Designing a minibinder against a DUF4412 domain-containing protein

The target was a DUF4412 domain-containing protein from a Candidatus Manganitrophaceae bacterium.

Target sequence: MFILAISSRVRRYLSPLFVIVLLLSSADLHAQMPAWQTNFRLQVFSPKVKTIVYEGKLFLKGLKARIEPADAEEIDLYDFETQMEIRIFPKDGIYFRKSLSLAKQIKAAKEGWGPMPESFHEKKVLLRKGNFKGQAARLYFITIERQTQTAYMMRWVTDEAMPLPLRAIYSGSGRETIIVDFEPKKDANLRDETFTPPSDYLSLNPF

Starting binder sequence: MIRAYPVDSPRDIEQLFRVFRRLRRAVPELQRSGGSDAERLLRKIEQLIDQIERITDRRMRKVRRAERR

Backbone model:
Amino acid sequence: MFILAISSRVRRYLSPLFVIVLLLSSADLHAQMPAWQTNFRLQVFSPKVKTIVYEGKLFLKGLKARIEPADAEEIDLYDFETQMEIRIFPKDGIYFRKSLSLAKQIKAAKEGWGPMPESFHEKKVLLRKGNFKGQAARLYFITIERQTQTAYMMRWVTDEAMPLPLRAIYSGSGRETIIVDFEPKKDANLRDETFTPPSDYLSLNPF
Amino acid sequence: MIRAYPVDSPRDIEQLFRVFRRLRRAVPELQRSGGSDAERLLRKIEQLIDQIERITDRRMRKVRRAERR
Repeated sequence: MFILAISSRVRRYLSPLFVIVLLLSSADLHAQMPAWQTNFRLQVFSPKVKTIVYEGKLFLKGLKARIEPADAEEIDLYDFETQMEIRIFPKDGIYFRKSLSLAKQIKAAKEGWGPMPESFHEKKVLLRKGNFKGQAARLYFITIERQTQTAYMMRWVTDEAMPLPLRAIYSGSGRETIIVDFEPKKDANLRDETFTPPSDYLSLNPF
Repeated sequence: MIRAYPVDSPRDIEQLFRVFRRLRRAVPELQRSGGSDAERLLRKIEQLIDQIERITDRRMRKVRRAERR
């Protein structure tokens, strides 16, 4: 009865493989992204207060990010795997470590450069494929749900298998609209040292 | 660097907020629709997308003009 033994083994292998594929997380997918960097320009439009403009550079490798504001008053390092943040103050030659807040993790996920935390359900709807700022791109409408709360955003991304963000549009508090523009460039030469504080700086934490 | 610029057109900013809210309603409705209703909603969503991008580009140009001053 050789045939029955083969059929039984094939069904067992298919079931475990299907379960493994369904368990890939947003963090697992982001960890597979090529290293990249970008200039960013964040604008907050509010009818009641002045328009805020925040510019800088962003560097991504695996589950680590480096955020360099244009004035370099504070450089931030995020580790999405350990959920830790290092805040670096170049003028003072100091840094300290703290927990990476859920709000900062969600902001990174909304803007398309950080993984979605596991407690949130993300749905993407492709609205358009087309040219954006001279390159092939896709526009998504994205819904993020947690319990009874829902957030919405539009995101332009590059038209490729592992897409990079080009523009994110989402709501802030009140009647604010937040728009972040990116100019992503793959950078296979990003070193791990990019995501660590300078060795000659003083840590303000004992750990 | 964080910079702050005057609000030149609060109507544009309010409209951007409103159009984005309309898009938030239309996309789920499309997902529940078929036939001629889905076609109508697709056209509405395309119009809302075009509006959002048009207002966005206008606002960005106005901020850039303020930066040059």

Every structure and every effect on binding described here was computed, and none was measured in an experiment.

1. The first candidate carried Arg24His in the binder's first helix and showed a large predicted loss against the starting design, which remained the reference. Like the arginine, the histidine lay against the target's Phe141 and Tyr152. Farther away, binder Glu53 and Asp57 lost their salt bridges to target Arg167, and Glu53 left target Trp156 for Arg128. The short, rigid ring may have altered how the binder sat, but the local contacts did not explain the loss.

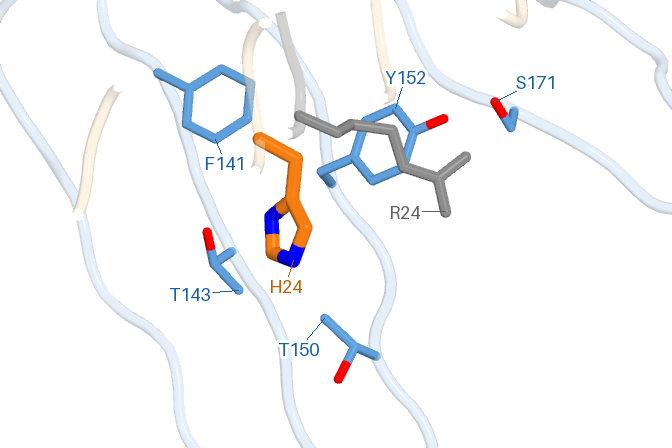
Arg24His, with the old side chain in gray, the new one in orange and target residues, including Phe141, Thr143 and Tyr152, in blue. Here and below, any dashes link polar atoms that lie close in one sampled model; the discussion ignores those that don't recur across predictions.

2. The swap Arg32Ala, later in the same helix, was predicted to be tolerated, with no clear change. Neither side chain made lasting contact with the target, which probably explained why a long, charged residue could be removed so cheaply. The swap was not kept.

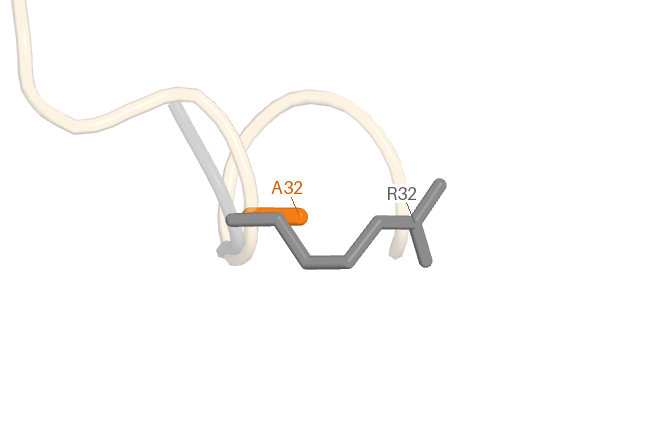
Arg32Ala, with no target residue near enough to be drawn.

3. With Phe20Trp in the first helix, predicted binding stayed about level, and the reference stood. The phenylalanine had rested on the target's strands at Tyr152, Met153, Met154 and Tyr170. Tryptophan kept those partners, reached Ile169 and Ser171, and formed a hydrogen bond to Thr177. Other binder residues both gained and lost contacts, with Leu23, for example, leaving target Met154. The larger ring seemed to redistribute the packing without improving it.

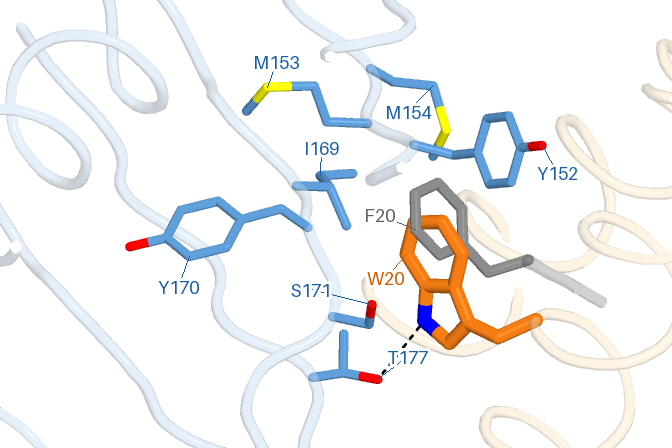
Phe20Trp among target Tyr152, Met153, Met154, Ile169 and Thr177.

4. Pro10Lys and Glu14Asp, both early in the first helix, together made a poorer predicted binder and were dropped. The lysine leaned on target Pro47, which the proline had only grazed. The aspartate, a carbon shorter than glutamate, kept the salt bridge to target Arg175 but no longer reached Pro47. Binder Val7 also came away from target Lys50. Either swap could have been responsible.

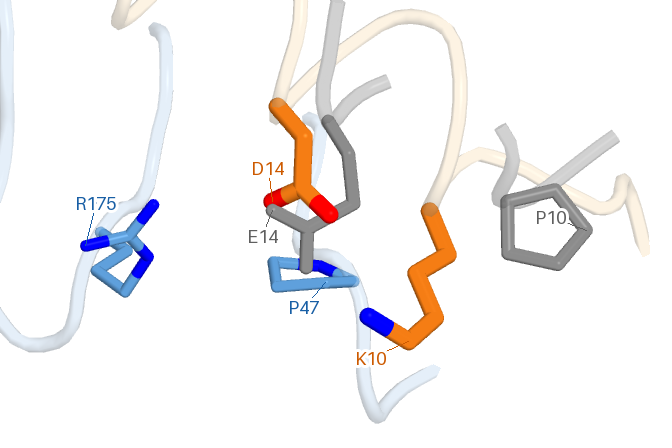
Pro10Lys and Glu14Asp beside target Pro47 and Arg175.

5. Tyr5Lys, in the binder's strand, was predicted to be severely damaging. Backbone hydrogen bonding to target Thr51 survived, but the lysine did not replace the tyrosine's contact with target Val53. This suggested that pairing the strands was only part of the job, and that an aromatic ring covering the nonpolar valine mattered too. The reference kept Tyr5.

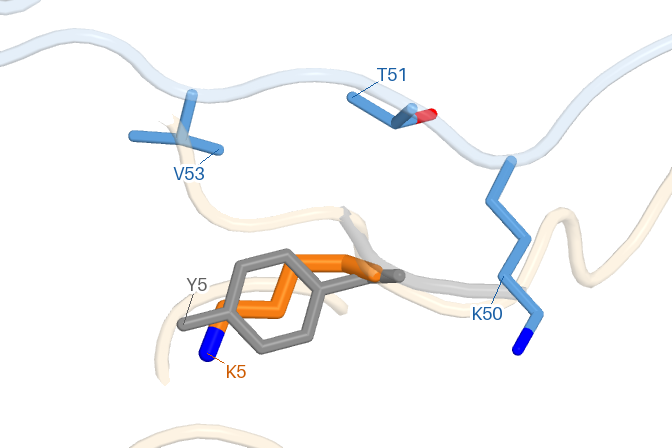
Tyr5Lys alongside target Lys50, Thr51 and Val53.

6. Combining Phe20Val in the first helix with Glu53Lys in the second brought a large predicted loss, and neither was kept. The binder could not be placed reliably, so its new contacts were unknown. Valine removed the ring that had lain across target Tyr152 to Met154. Lysine reversed the charge of a residue that had paired with target Arg167 and hydrogen bonded to Trp156. Both were plausible causes, and their effects could not be separated.

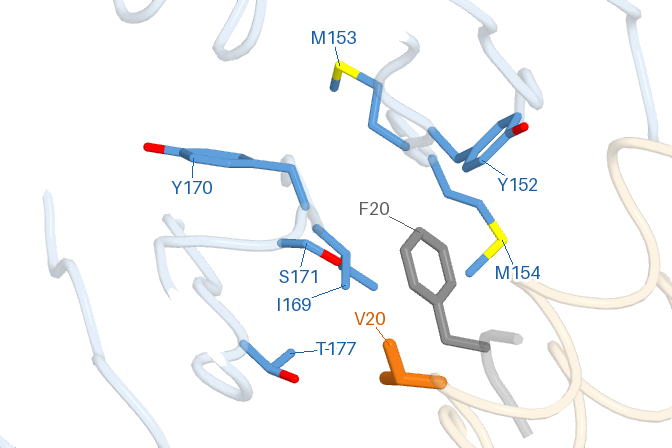
Phe20Val with target residues including Tyr152, Met153, Met154 and Tyr170.

7. The candidate with Tyr5Asp in the strand and Phe17Met in the first helix was a far poorer predicted binder and was set aside. Its position on the target was too uncertain to interpret. In the reference, Tyr5 had covered target Val53 and Phe17 had lain against target Arg175. Losing the tyrosine ring may have hurt, as Tyr5Lys suggested, but the methionine could also have contributed.

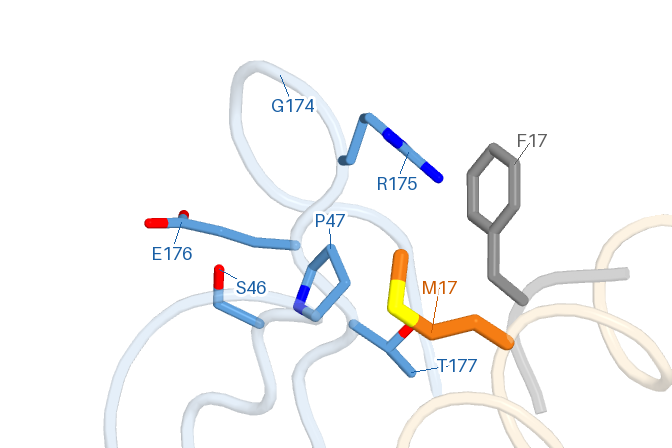
Phe17Met near target Pro47, Gly174, Arg175 and Glu176.

8. Met1His, at the start of the strand, and Val7Trp, in the following loop, gave a large predicted loss and were discarded. Methionine had touched target Asp71, while histidine added hydrogen bonds to it and reached target Tyr54 and Pro69. Tryptophan met target Lys48 in place of the valine's partner, Lys50. Meanwhile, binder Met60 left target Arg167 and Ile179, and binder Val63 left target Phe45. The new contacts may have come at the expense of the second helix.

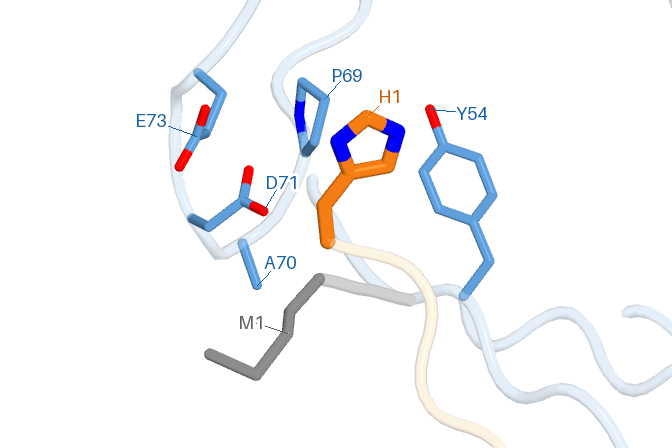
Met1His next to target Tyr54, Pro69 and Asp71.

9. Pro10Leu with Phe20Ser, both in the first helix, was predicted to be highly damaging, so the reference stayed. Leucine made fuller contact with target Pro47 than proline had, but the small, polar serine held none of the phenylalanine's partners. Uncovering the patch around target Tyr152 and Met154 seemed the likelier cause, although the serine was not tested alone.

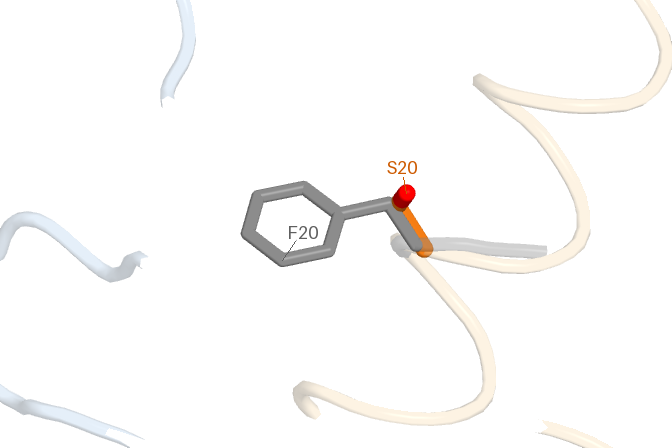
Phe20Ser, with the old binder laid onto the new pose and no target residue near enough to be drawn.

10. Phe17Trp and Arg24Asn, both in the first helix, produced a predicted gain, and this candidate became the reference. The partners at both sites were unchanged: tryptophan lay against target Arg175, and asparagine against target Phe141 and Tyr152. Binder Glu14 lost touch with target Pro47. A broader ring might have covered the arginine better, or a compact, neutral amide might have suited the aromatic patch, but the contacts did not show which swap helped.

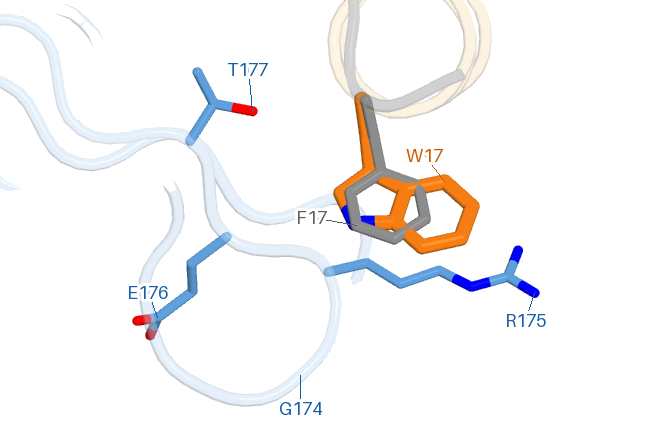
Phe17Trp beside target Gly174, Arg175, Glu176 and Thr177.

11. Trp17Arg, made on this new reference, led to a large predicted loss and was rejected. The arginine still touched target Arg175 and even formed a hydrogen bond to its backbone, but it brought like charges close together. Repulsion, along with the loss of the aromatic surface, probably outweighed the added bond.

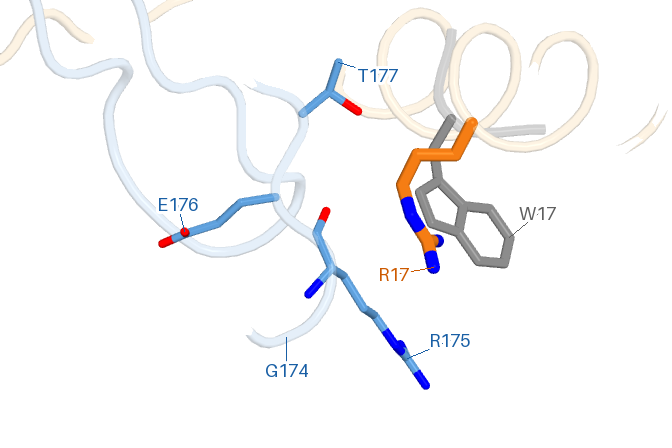
Trp17Arg with the target stretch from Gly174 to Thr177.

12. The first-helix pair Arg11Ala and Asn24His made a poorer predicted binder and went no further. Position 11 had no stable partner before or after. At position 24, histidine kept target Tyr152 but lost Phe141, and binder Glu53 parted from target Trp156 and Arg167. The resemblance to Arg24His pointed to the histidine, though a cost from the alanine could not be excluded.

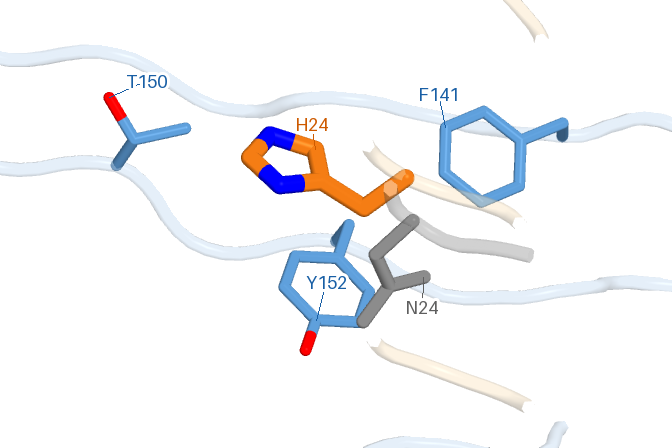
Asn24His near target Phe141, Thr150 and Tyr152.

13. Pro10Asp, near the start of the first helix, was predicted to be strongly damaging. Where proline had only brushed target Pro47, aspartate pressed against Pro47 and Lys48 and hydrogen bonded to the backbone of Lys48. Elsewhere, binder Val7 lost target Lys50, and binder Glu53 lost its bond to target Trp156. Proline may have helped shape the entry into the helix, which would fit the losses in every candidate that replaced it. The reference kept it.

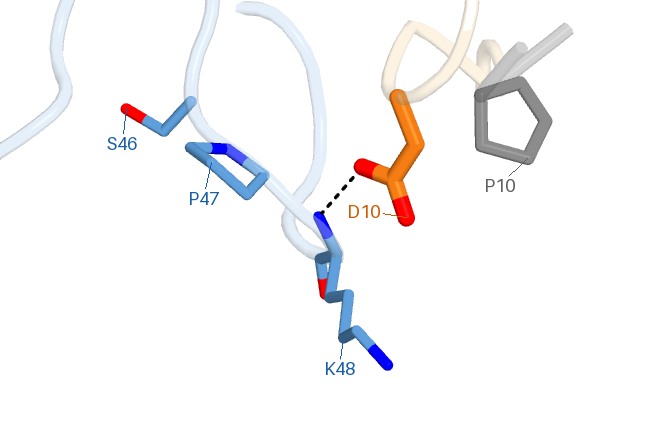
Pro10Asp beside target Ser46, Pro47 and Lys48.

14. Glu14Val and Leu16Ile, in the first helix, resulted in a predicted loss and were not adopted. Valine gave up the salt bridge to target Arg175 and found no other partner, while isoleucine kept the leucine's contact with target Thr177. Binder Trp17 also slipped off Arg175. Both new side chains branched close to the backbone, a shape generally less favorable in helices, so the cost may have been structural as well as electrostatic.

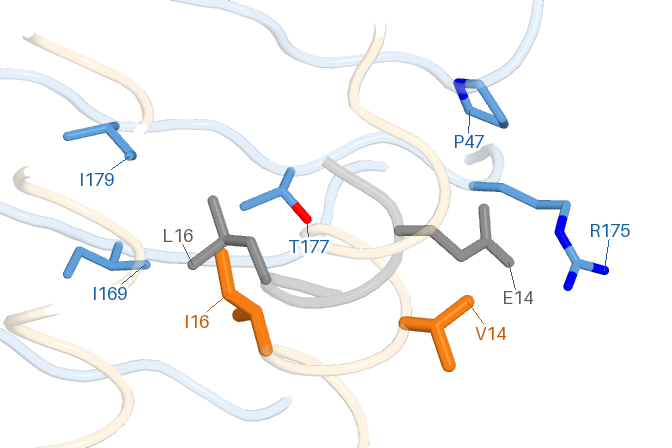
Glu14Val and Leu16Ile with target residues including Pro47, Arg175 and Thr177.

15. Arg59Met, in the second helix, made a better predicted binder, which became the reference. The arginine had rested on target Phe45, and methionine kept that contact while reaching target Thr177. A flexible, uncharged side chain probably suited this largely nonpolar spot better. The interface also shifted elsewhere: binder Ile13 gained target Gly174 and Glu176, and binder Val7 moved from target Lys50 to Thr51. Binder Glu14 lost its salt bridge to target Arg175, which therefore appeared dispensable here.

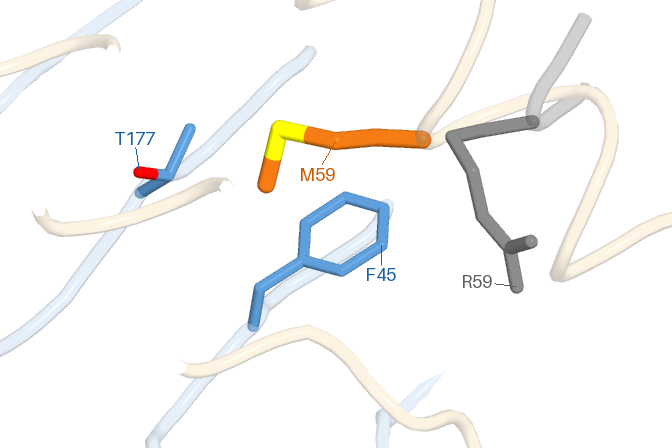
Arg59Met with target Phe45 and Thr177.

16. Ala38Gly, early in the second helix, left predicted binding essentially unchanged. Neither residue engaged the target in a sustained way, and glycine's tendency to loosen helices carried no evident cost. The reference retained the alanine.

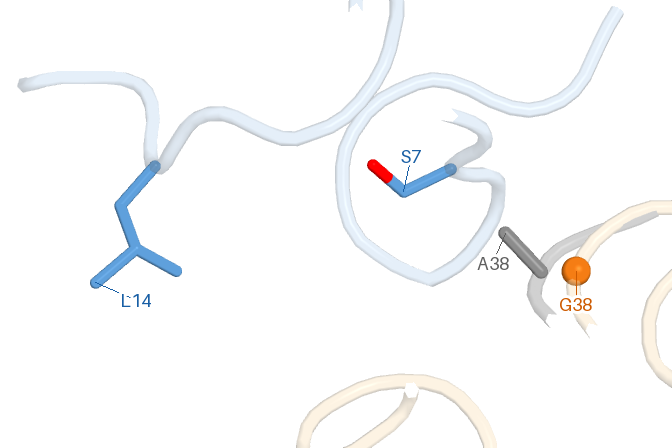
Ala38Gly with target Ser7 and Leu14.

17. Arg21Lys in the first helix and Ala38Phe in the second were predicted to be tolerated, without a gain, and were not carried forward. Lysine lay against target Tyr152 as arginine had, presumably because both offered a long, positively charged side chain to the ring. Even the bulky phenylalanine found no lasting partner from position 38.

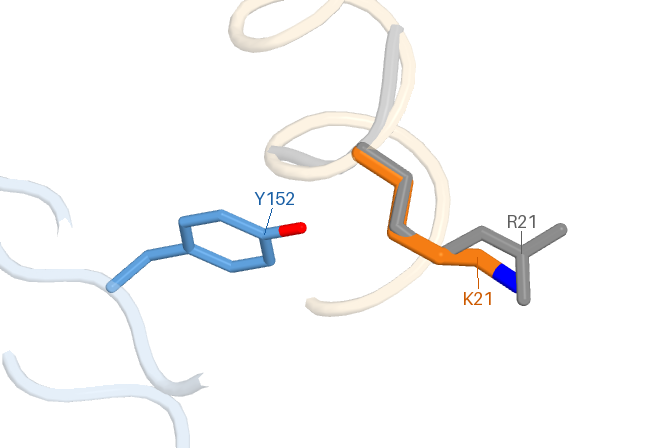
Arg21Lys next to target Tyr152.

18. Met60Gln, in the second helix, brought neither a clear predicted gain nor a loss, so the reference stood. Methionine had lain against target Arg167 and Ile179. Glutamine kept the Ile179 contact and formed hydrogen bonds to target Gln43, Arg167 and Asp181. Those bonds may only have repaid the cost of taking polar groups out of water.

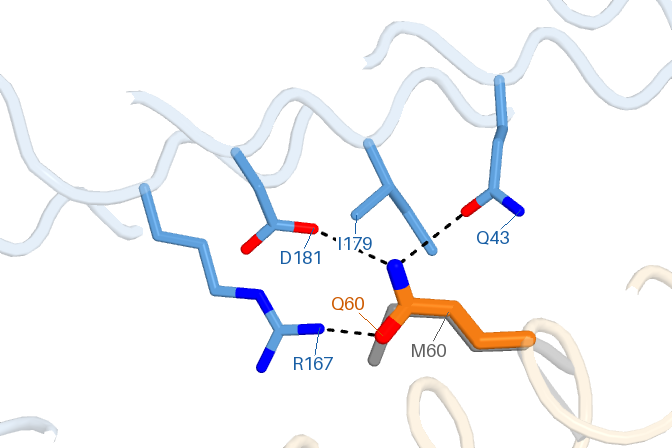
Met60Gln among target Gln43, Arg167, Ile179 and Asp181.

The best design overall was candidate 15, which carried Phe17Trp, Arg24Asn and Arg59Met and was a better predicted binder than the start, with a confidently modelled interface.

Final binder sequence: MIRAYPVDSPRDIEQLWRVFRRLNRAVPELQRSGGSDAERLLRKIEQLIDQIERITDRMMRKVRRAERR

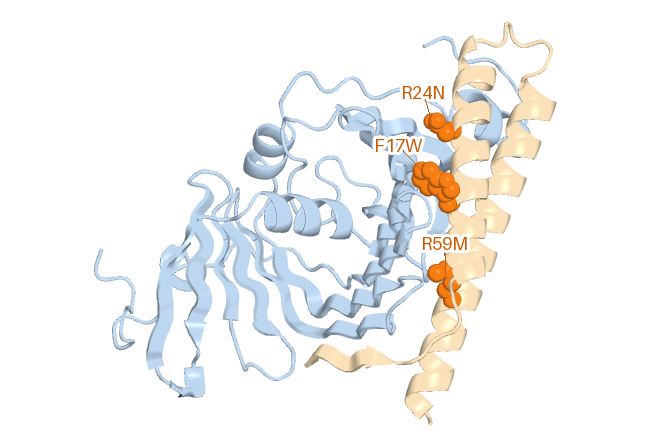
The whole final complex, with the target in pale blue, the binder in pale orange and the side chains from Phe17Trp, Arg24Asn and Arg59Met as orange spheres.

The predictions favored a binder that paired a short strand with the target's Thr51 and Val53 and laid two helices across the target's strands. On the binder's strand, they favored tyrosine at position 5, covering target Val53. In the first helix, they favored a large aromatic residue at position 20, either phenylalanine or tryptophan, over target Tyr152, Met154 and Ile169. Trp17 and Asn24 were predicted to be advantageous as a pair. In the final model, Trp17 lay against target Thr150, Tyr152 and Ser171 to Gly174, while Asn24 touched target Phe141 and Tyr152 and hydrogen bonded to Thr143.

In the second helix, the predictions favored methionine over arginine at position 59, against target Phe45 and Thr177, and accepted methionine or glutamine at position 60. Binder Ile49, Ile52, Thr56 and Val63 supplied further packing, and binder Glu46 and Glu67 paired with target Arg128 and Arg41, respectively, though none of these was varied. Binder positions 32 and 38 lay outside the interface and tolerated the swaps tried.

The predictions argued against lysine at binder position 5, aspartate at 10, arginine at 17 near target Arg175, and histidine at 24. Less directly, because the swaps came in pairs, they argued against small residues at 20 and other replacements of Tyr5 or Pro10. Extra hydrogen bonds were a poor guide, since several candidates added them with no predicted gain. The predictions instead favored keeping the aromatic contacts intact and extending the nonpolar packing beside target Phe45.